Tuning a minibinder against a cupin domain protein

An arginine on a β-strand gave this site a double character, meeting both a nonpolar leucine and a charged aspartate of the starting binder. It belonged to the target, a cupin type-2 domain-containing protein from Actinomycetes. Nothing here was measured experimentally: structures and binding effects alike are computational predictions.

Target sequence: MIDRRTLIRNGGAAAAGALGVTALVPTAATAAPTGDGPRDAHHHCPADHTGPTGAVDPSDPTSGVTRTVLQRHPSPAQGWDTVQTLVQIPKGKESGRHSHPGVEVGYLVRGDVLMLFDDGRVLRLRTGDPFFIPTGAIHNARNVGEETTMMLSTYVVDETKPLVTTYEHGPAASRP

Starting binder, 63 residues: QPRYFEMELTEEERKEFERLMEAIEEKIKLDPDDPDKDGRFGPDTREAYRKLHEFLDQVQKRQ

Co-folded model of the target and the binder:
């Protein structure tokens, strides 16, 4: 948000300084998760390495990572779902190498993260930064801060495929 | 507040980055998760992260 010049013209400009989204961003997230069947996510999320105890395993780089589906809706494009998740990555942990059958647009709610792509790209993301993952790009979100990372991720994905495809660790040379 | 979406690492910076990340992984293994520490890393792990952050900041400023 550049602050600068833009304090130019409008009502958001009345809060203009940094144009905080103060009064205009009500938290009226009224949408109850519709597909969130009440018990579905029961305590055994397959992608969750902590298991039911919640204990974080120091030897497992993805231990304690959670991906909570906040909402899921059909997209305007037939055959595609819009899915929104809250991803939480404990300090010292990572999401693991994975991909999605569609695009991901995300926002780092809290943290300091390296987004590591298999093709060698590295993004440094801090609280407030947006990011984009192209369809099928293999990536790994690595928490490099001292707090649990919180990422708000929205996906537009092929409704017939799983949201996450996980890949094993690559050769040592491919690790960042 | 600057925003950096992508870092461009030279070959030398890539090697240093990899070495820094490996050092962090090593220190984390020696830094057990202790609830009495209020979730903070121990001093050796924090030092490894500090070095990584300094490196990352230098790369970003170079860009």
């Amino acid at each position: 948000m550049i602050d600068r010049r833009t304090l130019i013209r409008n009502g958001g400009a009345a809060a203009a300084g940094a144009l905080g989204v103060t009064a205009l961003v009500p938290t009226a997230a009224t949408a109850a998760p519709t597909g969130d069947g009440p018990r579905d996510a029961h305590h055994h999320c397959p992608a969750d390495h902590t298991g039911p105890t919640g204990a974080v395993d120091p030897s497992d780089p993805t231990s304690g990572v959670t991906r909570t589906v906040l909402q899921r809706h059909p997209s305007p494009a037939q055959g595609w779902d819009t899915v929104q998740t809250l991803v939480q990555i404990p300090k010292g942990k990572e999401s693991g190498r994975h991909s999605h059958p569609g695009v991901e647009v995300g926002y780092l709610v809290r943290g300091d993260v390296l987004m590591l792509f298999d093709d060698g790209r590295v993004l440094r993301l801090r609280t407030g930064d947006p990011f984009f993952i192209p369809t099928g790009a293999i990536h790994n979100a690595r928490n490099v801060g001292e707090e649990t990372t919180m990422m708000l991720s929205t996906y537009v994905v092929d409704e017939t495929k799983p949201l996450v495809t996980t890949y094993e660790h690559g050769p040592a040379a491919s690790r960042p | 507040q600057p925003r950096y979406f992508e870092m461009e690492l030279t070959e030398e910076e890539r090697k240093e980055f990899e070495r820094l990340m490996e050092a962090i992984e090593e220190k984390i293994k020696l830094d057990p998760d202790d609830p009495d520490k209020d979730g903070r890393f121990g001093p050796d792990t924090r030092e490894a992260y500090r070095k990584l952050h300094e490196f990352l900041d230098q790369v970003q400023k170079r860009q």

That arginine, target R124, faced the binder's second helix. The first helix laid F17 against target L114, L116 and V122, while the N-terminal loop paired its backbone with target V122. Each trial mutated the current lead, the best binder so far, and was judged against it.

Trial 1. R14Q replaced a first-helix arginine that hydrogen-bonded to the backbone of target G120. Adding R14Q to the binder was predicted to make binding far weaker. Glutamine found no lasting contact and the binder shifted, which suggests that arginine's reach helped anchor the helix. R14 stayed.

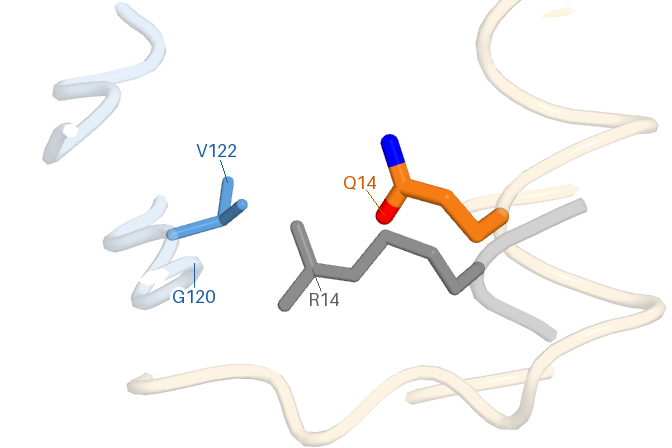
R14Q near target G120 and V122, with the old side chain in gray, the new one in orange and target residues in blue. Only one of the repeated predictions is pictured each time, with dashes for its possible hydrogen bonds; the text counts only contacts that most of the models share.

Trial 2. Y49F removed the hydroxyl from a second-helix tyrosine resting against target V144. The variant was expected to bind about as well as the current lead, and was not kept. Phenylalanine still touched target V144, though the binder moved and its E25 approached the like-charged target E94. The hydroxyl seemed dispensable.

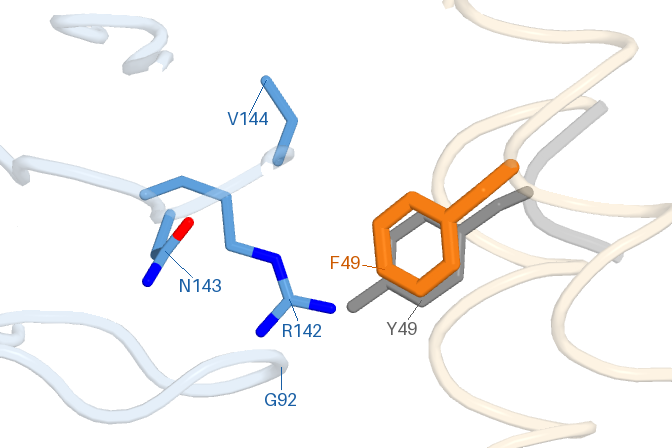
Y49F beside target G92, R142, N143 and V144.

Trial 3. G39Q added a side chain to a loop glycine whose backbone hydrogen-bonded to target K91. Honestly, the mutant looked like a wash in the prediction, so glycine remained. The bond survived, presumably because it needed only the backbone. Again the binder shifted, bringing its E25 near target E94.

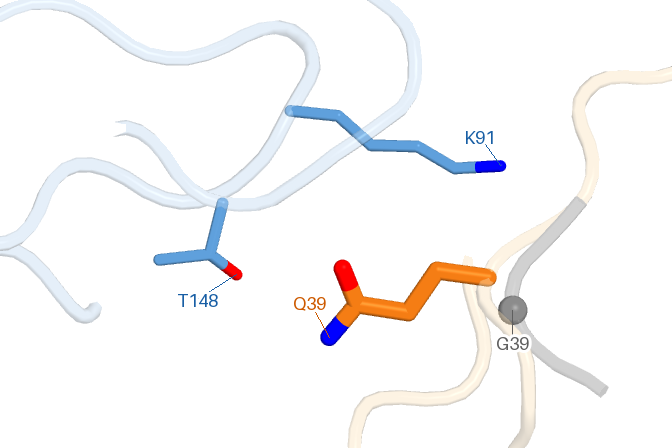
G39Q with target K91 and T148.

Trial 4. E6Y put an aromatic ring in the N-terminal loop, where glutamate lay against target L123. Adding it made no real difference to predicted binding, and it was set aside. Tyrosine reached target F117 and R121 as well as L123, so a broader footprint need not mean a better design.

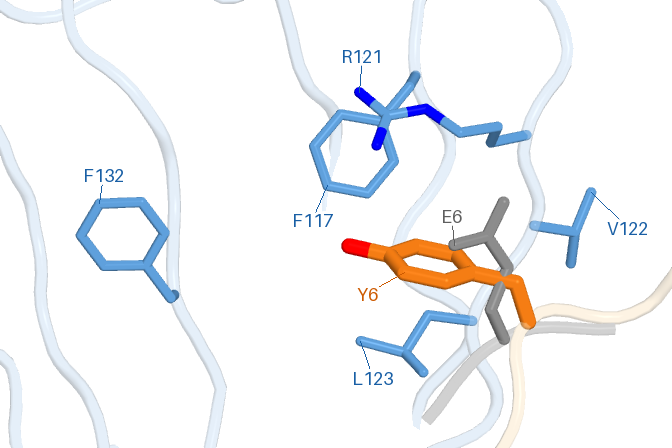
E6Y among target F117, R121, V122, L123 and F132.

Trial 5. H53Y/Q60W changed the second helix, where H53 hydrogen-bonded to the backbone of target V144 and Q60 to target R126. The variant was predicted to bind far less avidly than the current lead, and was dropped. It could not be placed reliably on the target. Larger rings may have disrupted those polar contacts, but neither mutation could be blamed individually.

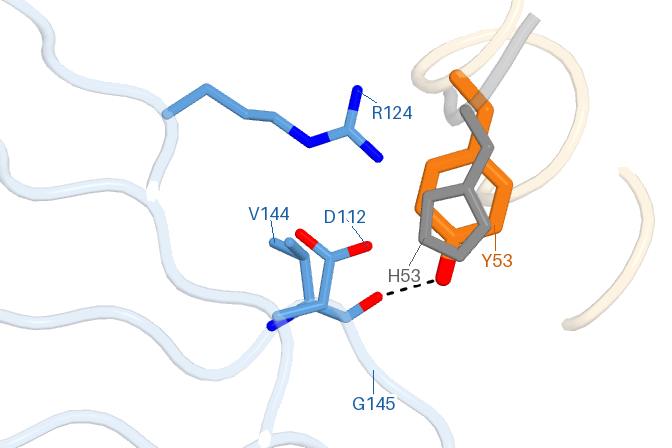
H53Y with target D112, R124, V144 and G145.

Trial 6. E6D/D57Y shortened the loop glutamate touching target L123 and replaced the second-helix aspartate salt-bridged to target R124. This mutant looked like a large step backward in computed binding, and was discarded. No dependable binding arrangement emerged. Losing the charge partner of target R124 is a plausible cause, although D57Y was never tried alone.

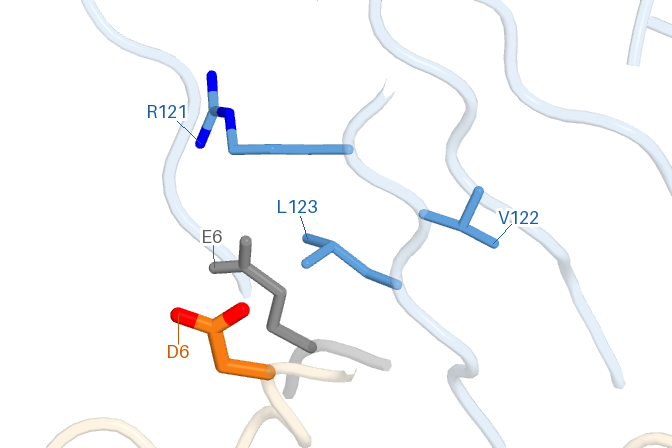
E6D near target R121, V122 and L123, with the variant laid onto the earlier design's pose.

Trial 7. I28N/Y49M altered a first-helix isoleucine touching target G92 and the tyrosine on target V144. Adding the pair was expected to make binding weaker, so the current lead stood. N28 had no persistent contact, while M49 still met target V144 and binder F41 now leaned on target G92. The loss of isoleucine's nonpolar packing may have mattered, but so may methionine's flexibility.

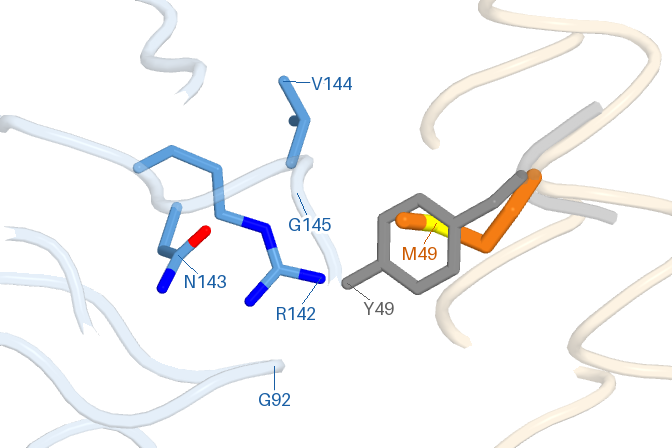
Y49M beside target G92, R142, N143, V144 and G145.

Trial 8. M21L exchanged a first-helix methionine lying against target L114 and R142. The variant was predicted to bind more avidly, and became the current lead. Leucine retained only the packing against target R142, so the contacts did not explain the gain. Perhaps a less flexible side chain that suits helices cost less to hold in place.

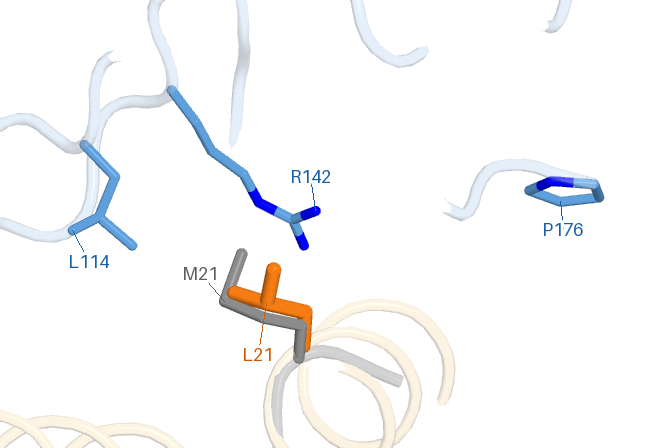
M21L with target L114, R142 and P176.

Trial 9. F41L/L56M changed a loop phenylalanine resting on target K91 and a second-helix leucine set against target L114 and R124. Honestly, the modelled mutant looked like a step backward, and neither change was kept. Both new residues touched the same partners as before. Shape probably mattered beyond hydrophobicity, though at which position was unclear.

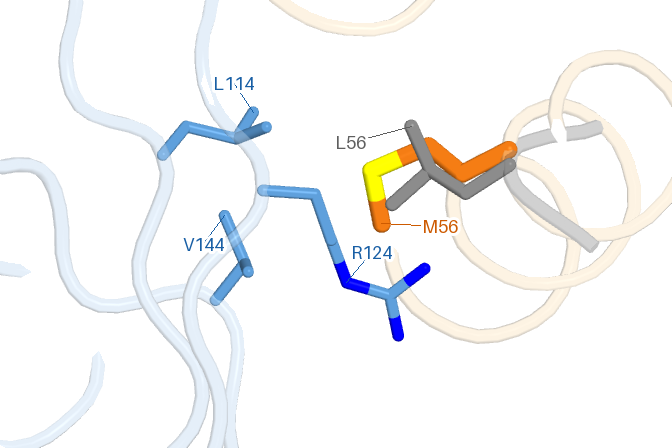
L56M against target L114, R124 and V144.

Trial 10. Q60E placed a negative charge near the end of the second helix, where glutamine hydrogen-bonded to target R126. Adding Q60E was predicted to make binding tighter, and it joined M21L in the current lead. The hydrogen bond became a salt bridge. Glutamate is nearly the same shape as glutamine, so it likely added attraction without disturbing the fit.

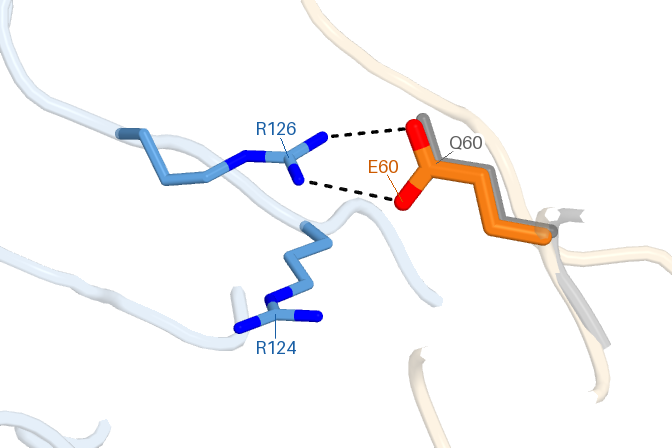
Q60E with target R124 and R126.

Trial 11. E6L replaced the loop glutamate, which in the current lead touched target L123 and formed a salt bridge with target R121. The variant was expected to bind about equally well, and was not adopted. Leucine packed against both partners. Binder F5 and M7 gained contact with target D129 and R124 respectively, while binder Y4 left target L123 and L125, and binder L21 lost a backbone hydrogen bond to target R142. Gains and losses may have cancelled.

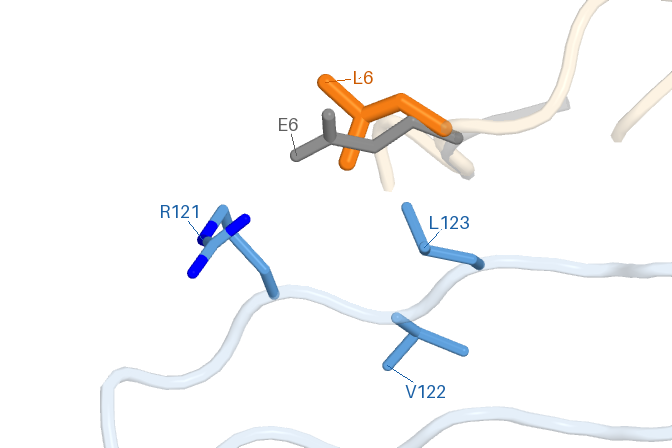
E6L beside target R121, V122 and L123.

Trial 12. L56W put tryptophan in place of the leucine contacting target L114 and R124. In the prediction, this mutant looked like a large step backward, and leucine stayed. The binder's position became uncertain, leaving no contacts to interpret. The ring was probably too bulky for that space.

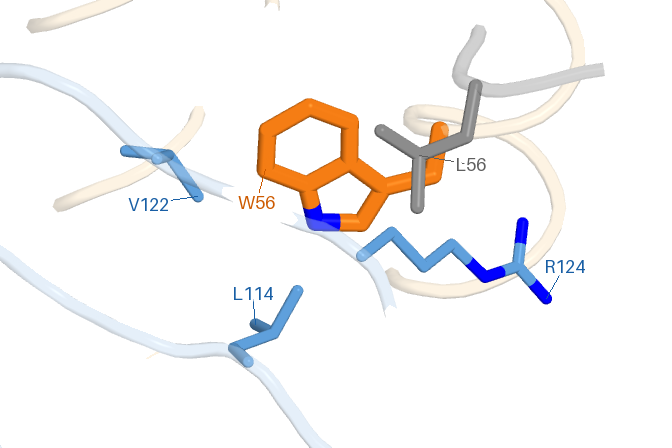
L56W with target L114, V122 and R124.

Trial 13. Y49N swapped the tyrosine on target V144 for a small amide. Adding it left predicted binding essentially unchanged, and tyrosine was retained. Asparagine hydrogen-bonded to the backbone of target V144. Elsewhere, binder D33 formed a salt bridge with target K91, binder F41 touched target E146, and binder H53 hydrogen-bonded to target D112. These contacts may have compensated for the missing ring.

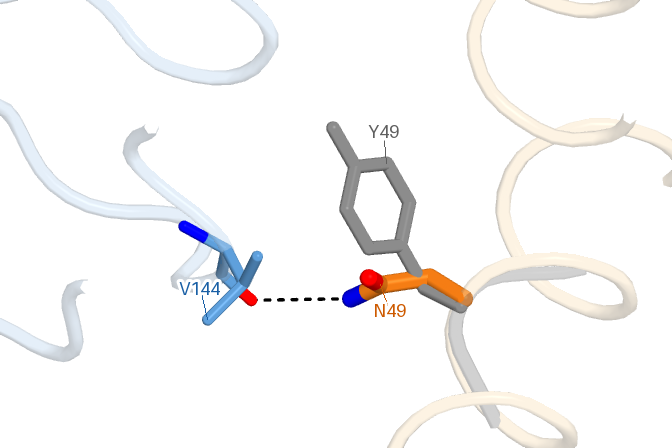
Y49N at target V144, with the old binder laid onto the new pose.

Trial 14. R3N replaced an N-terminal arginine that, in the current lead, only grazed target D129 and P130. The variant was expected to bind about as well, and was not carried forward. Asparagine brushed target D129 and the binder shifted. There was apparently little contact to lose.

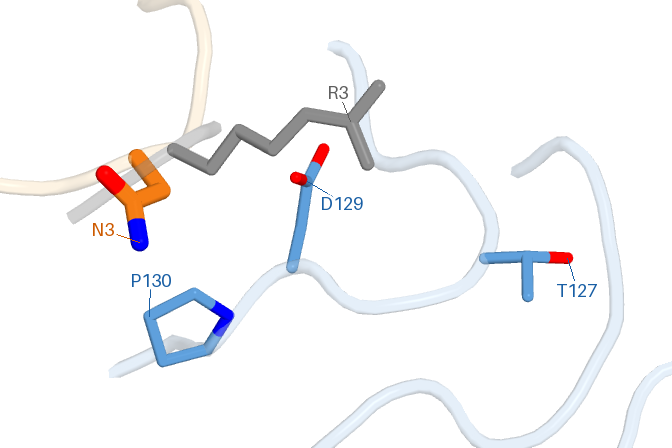
R3N near target T127, D129 and P130.

Trial 15. Y49R introduced a positive charge where tyrosine met target V144. Honestly, the mutant looked like a step backward for predicted binding, and was rejected. Arginine hydrogen-bonded to the backbone of target G145 and formed a salt bridge with target E146. Binder L21 also reached target A172 and A173, and binder H53 packed against target V144. These additions did not explain the decline, though stripping water from a charged group may have cost more than they returned.

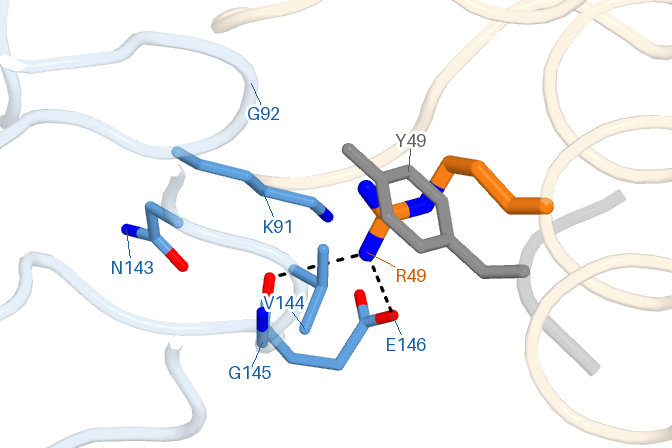
Y49R among target K91, V144, G145 and E146.

Trial 16. F5I/E25D changed a loop phenylalanine whose backbone paired with that of target R124, and a first-helix glutamate that packed and formed a salt bridge with target R142 while lying near target E94. Adding both was predicted to make binding tighter, and they entered the current lead. I5 kept the backbone bond and nestled against target L123, L125, D129 and P130. D25 kept the salt bridge without the close approach to target E94. Binder R3 regained a salt bridge with target D129 and binder M7 touched target R124, while binder Y4 lost its packing and binder L21 its backbone bond. Better nonpolar fit, reduced repulsion or both could account for the gain.

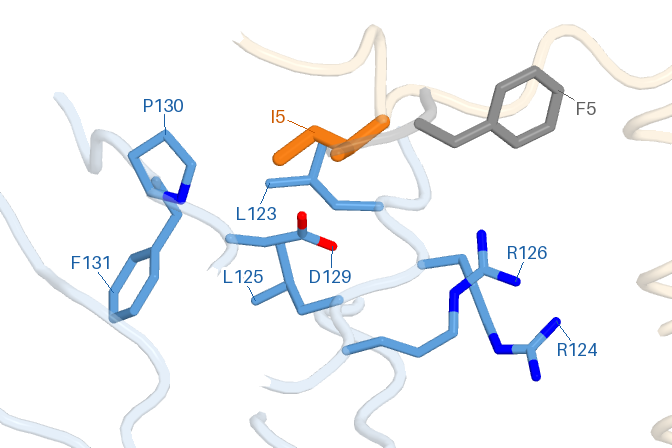
F5I with target L123, R124, L125, D129 and P130.

Trial 17. D34S removed the charge from a loop residue with no lasting target contact. The variant was expected to bind about as well as the current lead, and was not kept. Serine found no stable partner either, suggesting that the position lay outside the working interface.

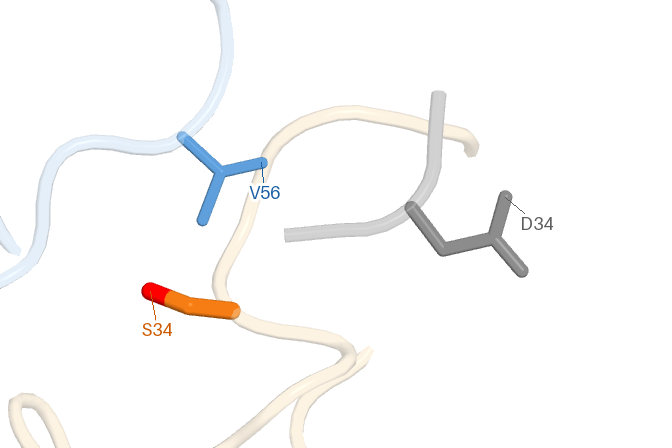
D34S and target V56, with the old binder laid onto the new pose.

Trial 18. E22A/D34S combined that loop mutation with one in the first helix, at another residue lacking a consistent target partner. The modelled mutant looked like a wash, and the current lead stood. A22 stayed unengaged and S34 only skimmed target P58. Charges away from the interface seemed to matter little here.

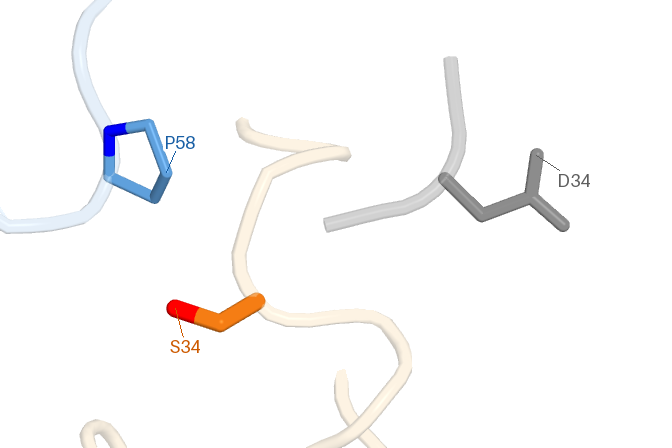
D34S and target P58, with the old binder laid onto the new pose.

Trial 19. M7L replaced a loop methionine that paired backbones with target V122 and lay against target V122 and R124. Adding it made no clear difference to predicted binding, so methionine remained. Leucine preserved those contacts, and binder E60 gained a salt bridge with target R124. Either nonpolar side chain apparently served.

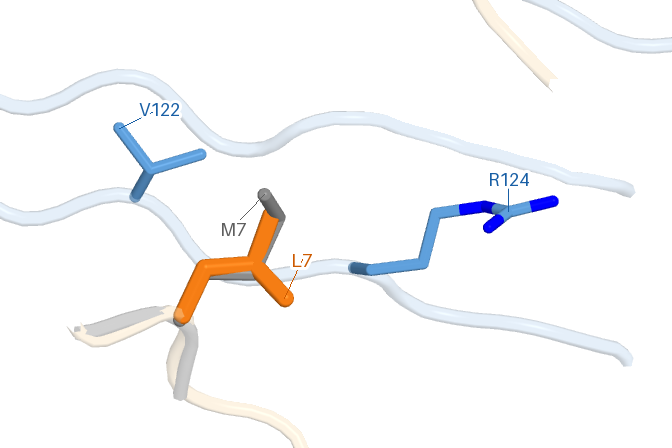
M7L beside target V122 and R124, with the old binder laid onto the new pose.

The best design overall carried F5I/M21L/E25D/Q60E. It was predicted to bind far better than the starting binder, with a confidently modelled interface.

Final binder: QPRYIEMELTEEERKEFERLLEAIDEKIKLDPDDPDKDGRFGPDTREAYRKLHEFLDQVEKRQ

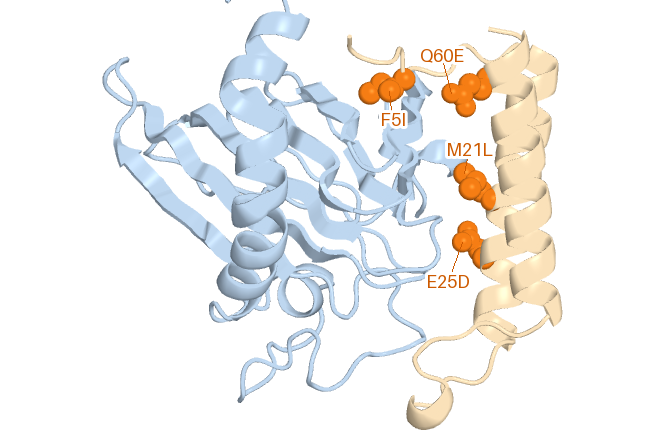
The final complex, with the target in pale blue, the binder in pale orange and side chains that differ from the start as orange spheres.

The predictions favored a binder that follows the target's strand with its backbone and answers the target's arginines with acids. Binder I5 and M7 paired with the backbones of target R124 and V122 while supplying aliphatic packing, and binder R14 reached the backbone of target G120. Binder D25, D57 and E60 faced target R142, R124 and R126 respectively, although only the acid at position 60 was tested in isolation.

Nonpolar contact came from binder F17, L21, F41, L52 and L56, with leucine preferred over methionine at 21 and over tryptophan at 56. Binder positions 3, 6, 7, 34 and 39 tolerated the single mutations tried, and position 49 accepted phenylalanine or asparagine. The predictions argued against glutamine at 14, arginine at 49 and great bulk at 56, as well as the pairs I28N/Y49M and F41L/L56M. They strongly disfavored the combinations that put large aromatic residues at the binder's polar positions 53, 57 and 60.